A lone tryptophan, set in a helix beside a lysine, stands out in this site on an HxlR family transcriptional regulator from Actinomycetes. The site also offers hydrophobic helix surfaces and several arginines.

Target sequence: MSPVLPLPVTLADRASCAATDILRRVGEKWSVLILALLADRAYGFNELDRTVHGLSRRILTRTLRALESDGLVSRRETPERVEYALTDLGRSLLPLIIAIGEWAVEHASEISAAR

The starting design, a 94-residue minibinder: HSEEETESILEEYIDFQFGMTMAAWMLLKKVMNGESSEAVKEAVKALASLWAEMTEEVYDYLAENDPELAEAFAEFLEEEEEEEEEEEEEEEEQ

Co-folded model of the target and the binder:
């Protein structure tokens, strides 16, 4: 894609794409499940892998990297292991995720009928 | 084995994926309300198991009835037949 034709493709447009990526996380089941685990406490990679047993390690790694790149999760070292934890930004997103879920549950019959 | 059956199976899988996302949202609410660490882990394990079972059932159906689509389905899930085990996170854990 040409970066600049008559339409401005700027850093602002790229920041809008980054915001779109964060919104995508809200709809991704693995991202949300990992956030739910991390809302409880920090986890090591092997702990996460055992907990989300049906997810391949490659996909788990990719999901964690995406959440870290979005600023929602941090990776840190302790004397015992590498841990993943919510950042302040990630924790601030959780009430919004819940609100969307609550809205969907409240309107579930209308949503099912539209299908 | 018709095109309509395959479309129906894939639609059911997509519906299942949305159901999983809603379940994930509801679990997040329970965590924020103080649900126990053990109950949270068990719920996540149960959801992951259900996803794996449904995904395998869909893949098995496609592999038997439309192998090209089965391969595309696997690529859509962004899974590879081989696992990459070489990254630092696995080597740094106790």

Every structure and binding change here is a computational prediction, not an observation. Each design makes swaps in the parent sequence, the best one so far. Target residues are always marked as such, and all others belong to the binder.

## Design 1: positions 24, 89 and 90

Would A24Y/E89M/E90I be a step backward for this binder?

Prediction: Yes, binding worsens greatly, and the parent sequence stays.

A24, in helix 1, sits against target V32 and L33, while the two tail glutamates make no lasting contact. The altered binder cannot be placed reliably on the target. Tyrosine may be too bulky for alanine's space, though the three swaps cannot be separated.

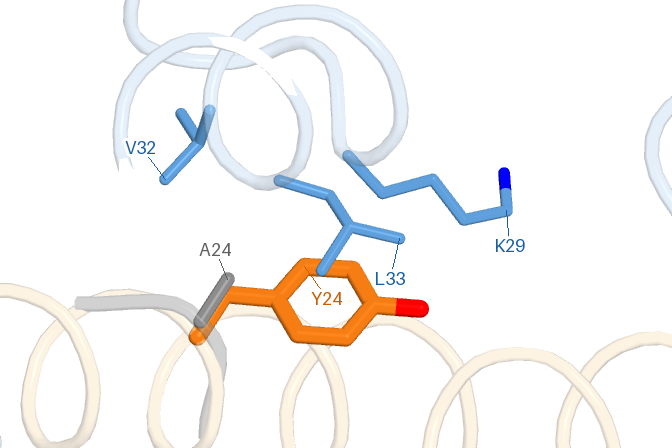
A24Y beside target K29, V32 and L33, with the old side chain gray, the new one orange and target residues blue. Dashes in these pictures mark polar contacts in a single prediction; the text follows the consensus of the predictions, so the two can differ.

## Design 2: position 77

If L77N were made, would binding to the target suffer?

Prediction: No, it would improve, and this becomes the parent sequence.

In helix 3, leucine grazes target I59, whereas asparagine grazes target K29. A polar amide plausibly suits that lysine's surroundings. Helix 1 also trades contacts: M22 and M26 reach target G101 and L27 meets target A36, while packing on target K29, L33 and V105 is reduced.

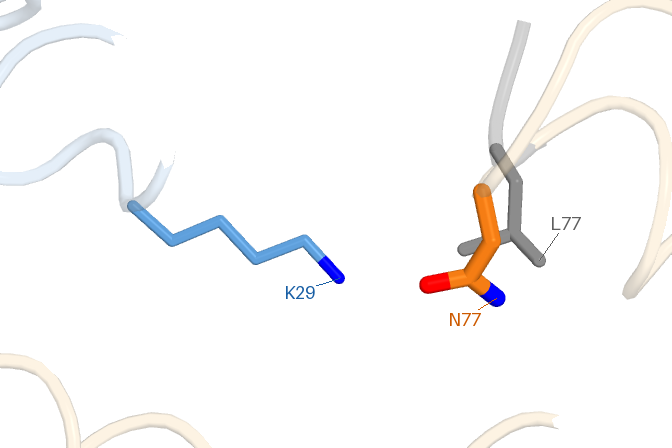
L77N with target K29.

## Design 3: positions 17 and 48

True or false: with Q17S/A48S, the binder no longer binds as well as the parent sequence.

Prediction: False; it binds better, and both swaps carry forward.

In helix 2, S48 keeps alanine's packing against target V52 and H53 and adds a hydrogen bond to the latter's backbone. Position 17 gives up a faint contact with target K29. The small hydroxyl is a likely contributor, but neither swap is tested alone.

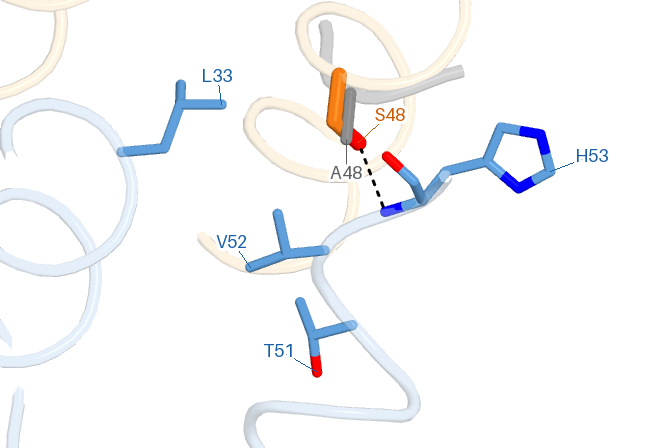
A48S among target L33, T51, V52 and H53.

## Design 4: positions 37 and 93

Would S37F/E93D set this binder back?

Prediction: Yes, binding worsens sharply, so neither swap is kept.

S37, in helix 2, hydrogen-bonds to target D40. Phenylalanine lies against target D40 and R41 but cannot supply that bond, which may explain the loss. In the tail, D93 meets target R81 in place of light contacts with target G44 and E47. M26 and L47 also lose packing.

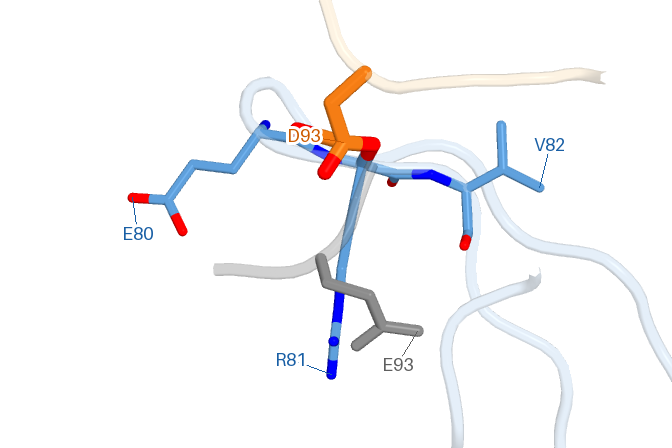
E93D near target E80, R81 and V82, with the old binder laid onto the new pose.

## Design 5: positions 26, 78 and 88

If M26V/E78W/E88Q were made, would binding suffer?

Prediction: Yes, it would, and the parent sequence stands.

The shorter V26 loses methionine's reach to target G101 and E102. W78 only brushes target I59, where glutamate packs. Q88 gives up a salt bridge to target R75, a hydrogen bond to target Y84 and contact with target F45. Any of these losses could matter.

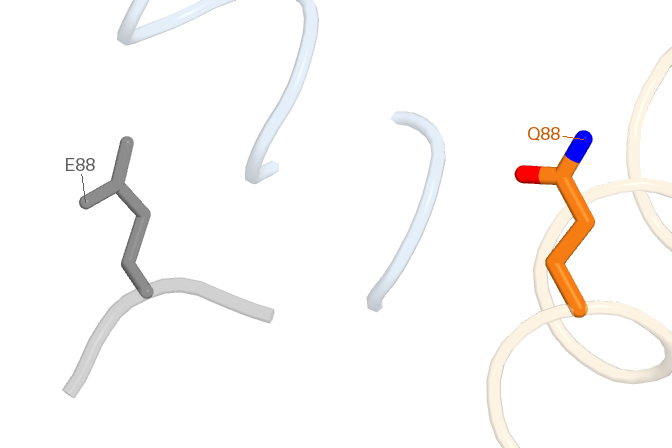
E88Q, with the old binder overlaid on the new pose and no target residue close enough to draw.

## Design 6: position 51

True or false: with W51M, the binder falls short of the parent sequence.

Prediction: True, it binds less well, and the swap is dropped.

W51, in helix 2, rests on target K29. Flexible methionine keeps that contact and adds target W30 and L33. Elsewhere, E82 loses its salt bridge to target R62, and E90 leaves target F45. The extra local contacts do not explain the decline.

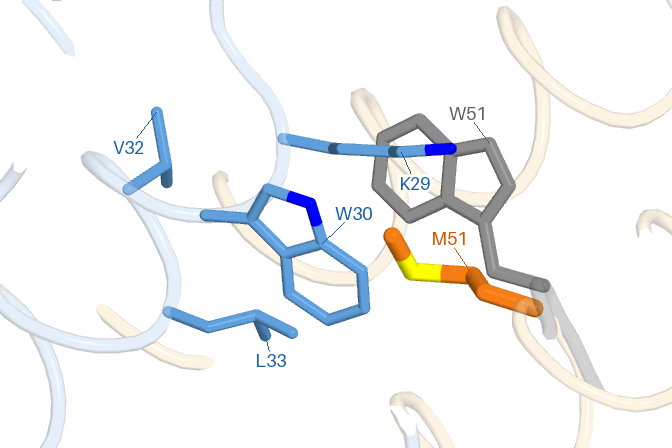
W51M beside target K29, W30, V32 and L33.

## Design 7: position 93

Would E93I be a step backward?

Prediction: No, more like standing still, and the parent sequence is unchanged.

Glutamate skims target G44 and E47, and isoleucine skims target E80, so this tail position seems to contribute little. The salt bridge from E82 to target R62 disappears again, suggesting that it is dispensable.

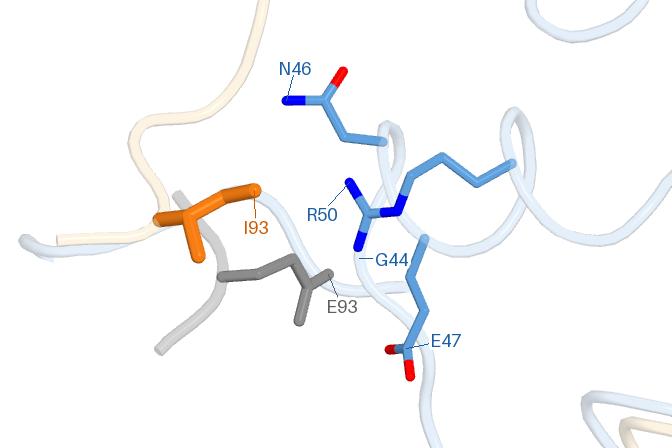
E93I with target G44, N46, E47 and R50.

## Design 8: positions 35 and 45

If E35N/K45L were made, would binding to the target weaken?

Prediction: Yes, binding would suffer, and both swaps are left behind.

Loop residue 35 lightly touches target D40 before and after. In helix 2, K45 packs against target T51, while leucine only grazes target T51 and H53. Two charges go, but these modest contact changes do not identify a cause.

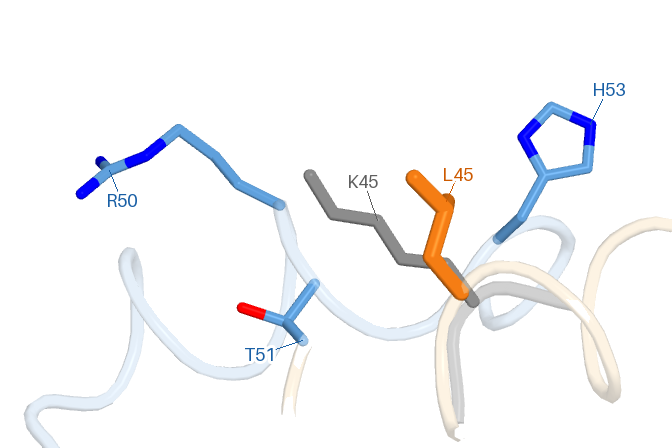
K45L near target R50, T51 and H53.

## Design 9: positions 27 and 37

True or false: with L27E/S37A, the binder no longer matches the parent sequence.

Prediction: True, it binds far less well, and the design is set aside.

E27 loses leucine's hydrophobic contact with target A36, and A37 lacks the hydroxyl that bonds to target D40. W25 also loses its hydrogen bond to the backbone of target V26. Either the new charge or the missing hydroxyl could be responsible, the latter echoing design 4.

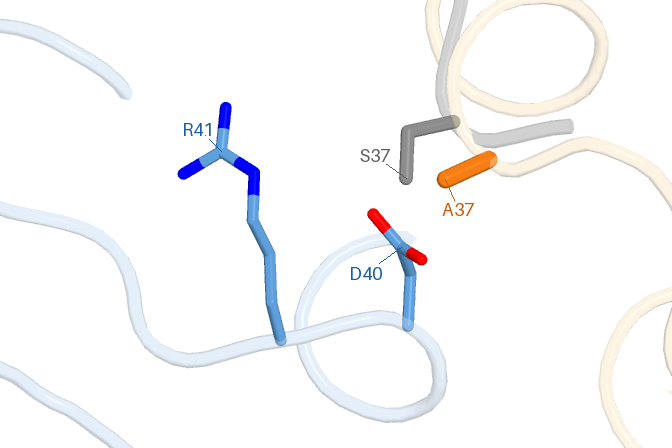
S37A beside target D40 and R41.

## Design 10: positions 47, 84 and 93

Would L47E/E84Q/E93N be a step backward for this binder?

Prediction: Yes, a large one, and the parent sequence stays.

No reliable bound arrangement emerges. In the parent sequence, L47 of helix 2 lies against target L33, while E84 and E93 contribute little or no contact. A carboxylate facing that leucine, costly to strip of water, is the likeliest explanation, though it is not isolated.

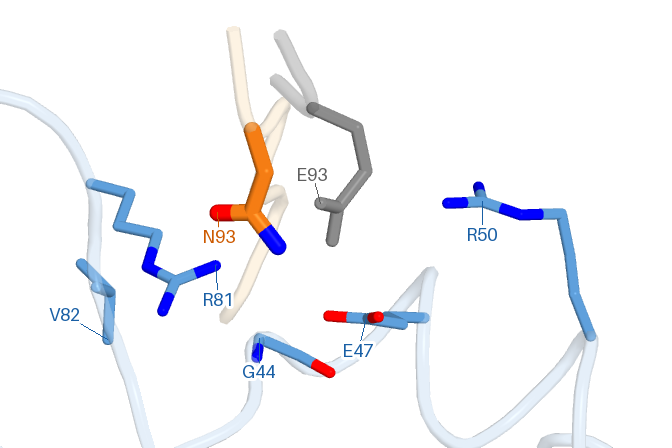
E93N with target G44, E47, R50, R81 and V82.

## Design 11: position 45

If K45L were made alone, would binding suffer?

Prediction: No, it would hold steady, and the swap is not adopted.

Leucine again replaces packing on target T51 with glancing contacts to target T51 and H53. Since that is tolerated, the decline in design 8 probably comes from E35N or from the combination.

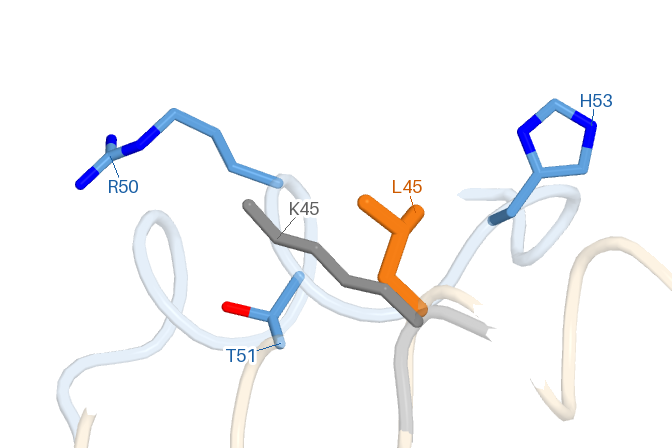
K45L alongside target R50, T51 and H53.

## Design 12: positions 51 and 78

True or false: W51Q/E78G leaves the binder weaker than the parent sequence.

Prediction: False; it binds about as well, and the parent sequence remains.

Q51 keeps the contact with target K29 and adds target W30. G78 loses packing on target I59, but its backbone hydrogen-bonds to target S56. A24 and V44 also gain contact with target L33. Gains may offset losses, and position 51 apparently need not be aromatic here.

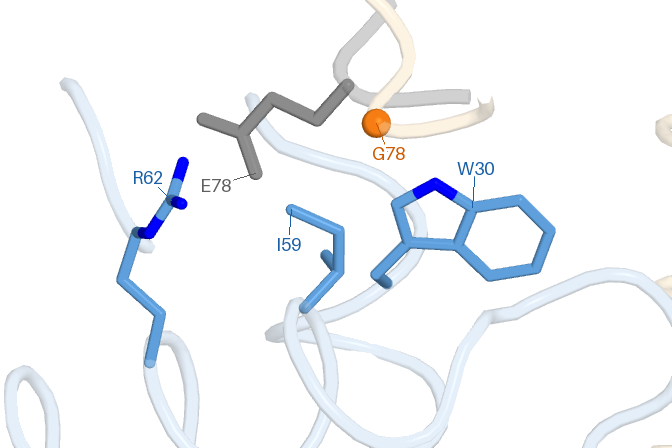
E78G with target W30, I59 and R62.

## Design 13: position 83

Would E83D cost this binder ground?

Prediction: No, binding stays about level, and the swap is not kept.

E83, in the tail, only brushes target R58. Aspartate keeps the charge on a shorter side chain and makes no lasting contact, so there is probably little to lose.

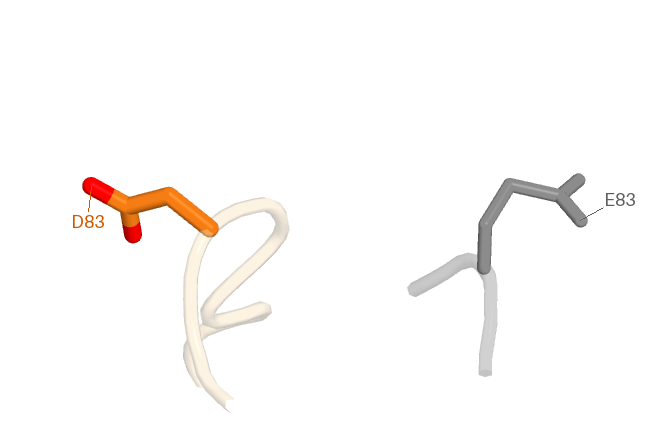
E83D, with the old binder superimposed on the new pose and no target residue near enough to draw.

## Design 14: positions 25, 44 and 84

If W25M/V44A/E84L were made, would binding suffer?

Prediction: No, it would actually improve, and all three swaps enter the parent sequence.

In helix 1, M25 keeps target I97 and G101 but gives up tryptophan's contacts with target V26 and I100, including a backbone hydrogen bond. In helix 2, A44 keeps target L37 and loses target T51. Position 84 has no stable contact either way.

Meanwhile A24 gains target L33, Y13 hydrogen-bonds to target K29, and S48 bonds to the backbone of target T51. Smaller side chains may let both helices settle more favorably, but no single swap can take the credit.

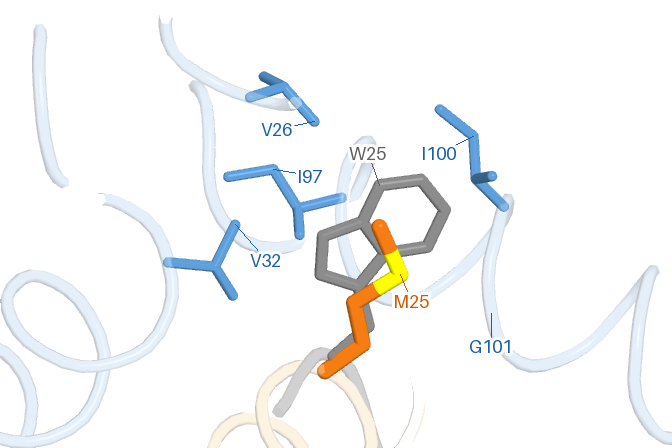
W25M among target V26, V32, I97, I100 and G101.

## Design 15: positions 13 and 24

True or false: with Y13N/A24Q, the binder no longer binds as well as the parent sequence.

Prediction: True, it binds less well, and neither swap carries forward.

N13 loses tyrosine's hydrogen bond to target K29, and T55 loses its own. Q24 still packs against target V32 and L33 and adds backbone hydrogen bonds to target K29 and L33. The lost bonds, or crowding at position 24, may outweigh those gains.

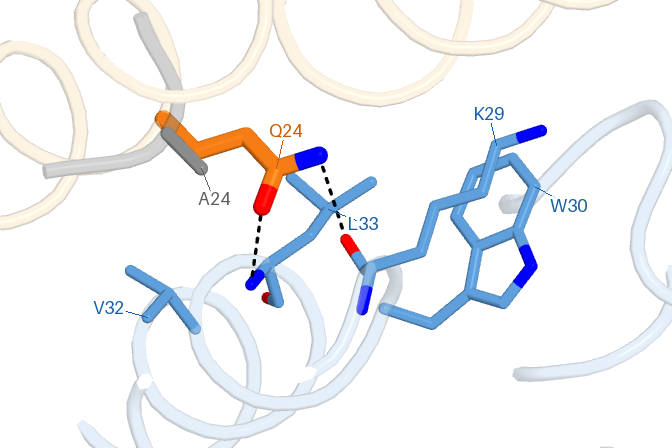
A24Q beside target K29, W30, V32 and L33.

## Design 16: positions 22 and 51

Would M22I/W51M be a step backward?

Prediction: No, more like standing still, so the parent sequence holds.

M22 rests on target G101 and A104, which branched isoleucine only skims. M51 again adds target W30 and L33 to its contact with target K29. Given design 6, the effect of W51M seems to depend on the surrounding sequence.

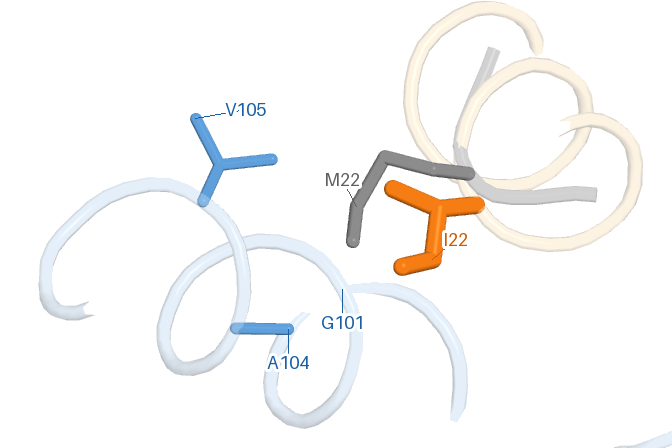
M22I near target G101, A104 and V105.

## Design 17: positions 49, 84 and 89

If S49G/L84E/E89A were made, would binding to the target suffer?

Prediction: No, it would hold steady, and the parent sequence is retained.

G49 loses serine's hydrogen bond to target H53, A89 leaves target F45 and N46, and position 84 remains unengaged. K45 picks up target H53, and E88 pairs with target R65. The lost contacts appear minor or replaceable.

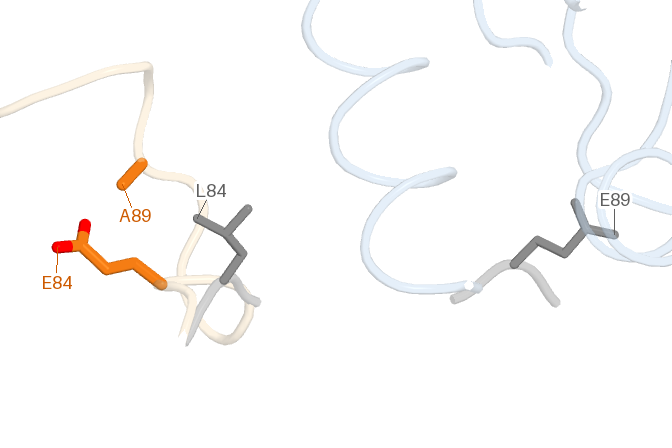
E89A and L84E, with the old binder laid onto the new pose and no target residue close enough to draw.

## Design 18: positions 28, 84 and 88

True or false: with L28F/L84V/E88D, the binder falls behind the parent sequence.

Prediction: True, it binds much less well, and the swaps are dropped.

L28, in helix 1, nestles among target A36, L94, I97 and I98. Phenylalanine also reaches target V32 and L35, but Y13 loses its bond to target K29, and A24 loses target V32. V84 meets target R58, and position 88 stays free. The larger ring may wedge the helix out of place, although the tail swaps cannot be excluded.

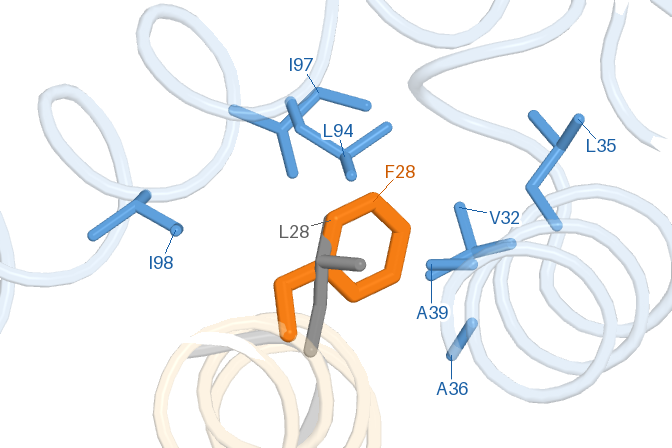
L28F among target V32, L35, A36, A39, L94, I97 and I98.

## Design 19: positions 13 and 25

Would Y13N/M25L set this binder back?

Prediction: Yes, binding worsens greatly, and the parent sequence stays.

As in design 15, positions 13 and 55 lose their hydrogen bonds to target K29. L25 keeps target I97 and G101 and adds target V32. The repeated loss casts suspicion on Y13N, though branched leucine may also fit less comfortably than methionine.

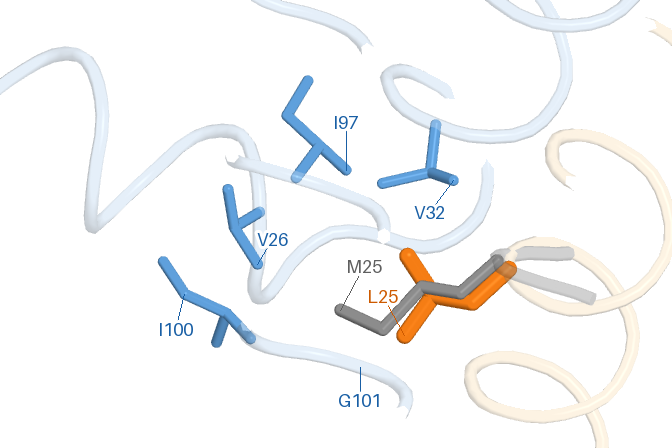
M25L with target V26, V32, I97, I100 and G101.

## What this target wants

The best is design 14, which carries Q17S/W25M/V44A/A48S/L77N/E84L and is predicted to bind far better than the start, with a confidently modelled interface.

Its sequence: HSEEETESILEEYIDFSFGMTMAAMMLLKKVMNGESSEAVKEAAKALSSLWAEMTEEVYDYLAENDPELAEAFAEFNEEEEEELEEEEEEEEEQ

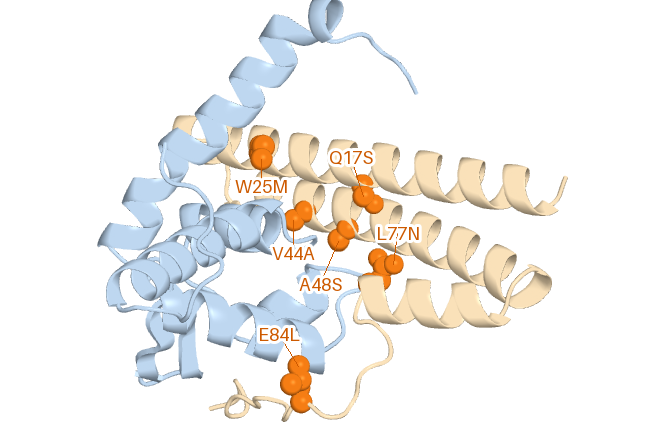
The whole final complex, with the target pale blue, the binder pale orange and side chains that differ from the start as orange spheres.

The predictions favor a closely fitted hydrophobic face on helix 1: small A24 against target V32 and L33, flexible M25 against target I97 and G101, L27 on target A36, and L28 and M32 against target L94 and I98. On helix 2 they favor small residues at 44 and 48, with the serine at 48 bonding to the target's backbone.

They also favor polar partners around that face: S37 for target D40, binder K29 for target E102, and Y13, T55 and N77 for target K29. Positions 45, 83 and 93 tolerate the single swaps tried, while position 51 depends on context.

The predictions disfavor designs that add bulk at 24 or 28, put a negative charge at 27 or 47, or remove the hydrogen bonds from 13 or 37, although each warning rests on combined swaps. More contacts alone do not ensure better predicted binding, so a side chain is best judged together with what its neighbors gain or lose.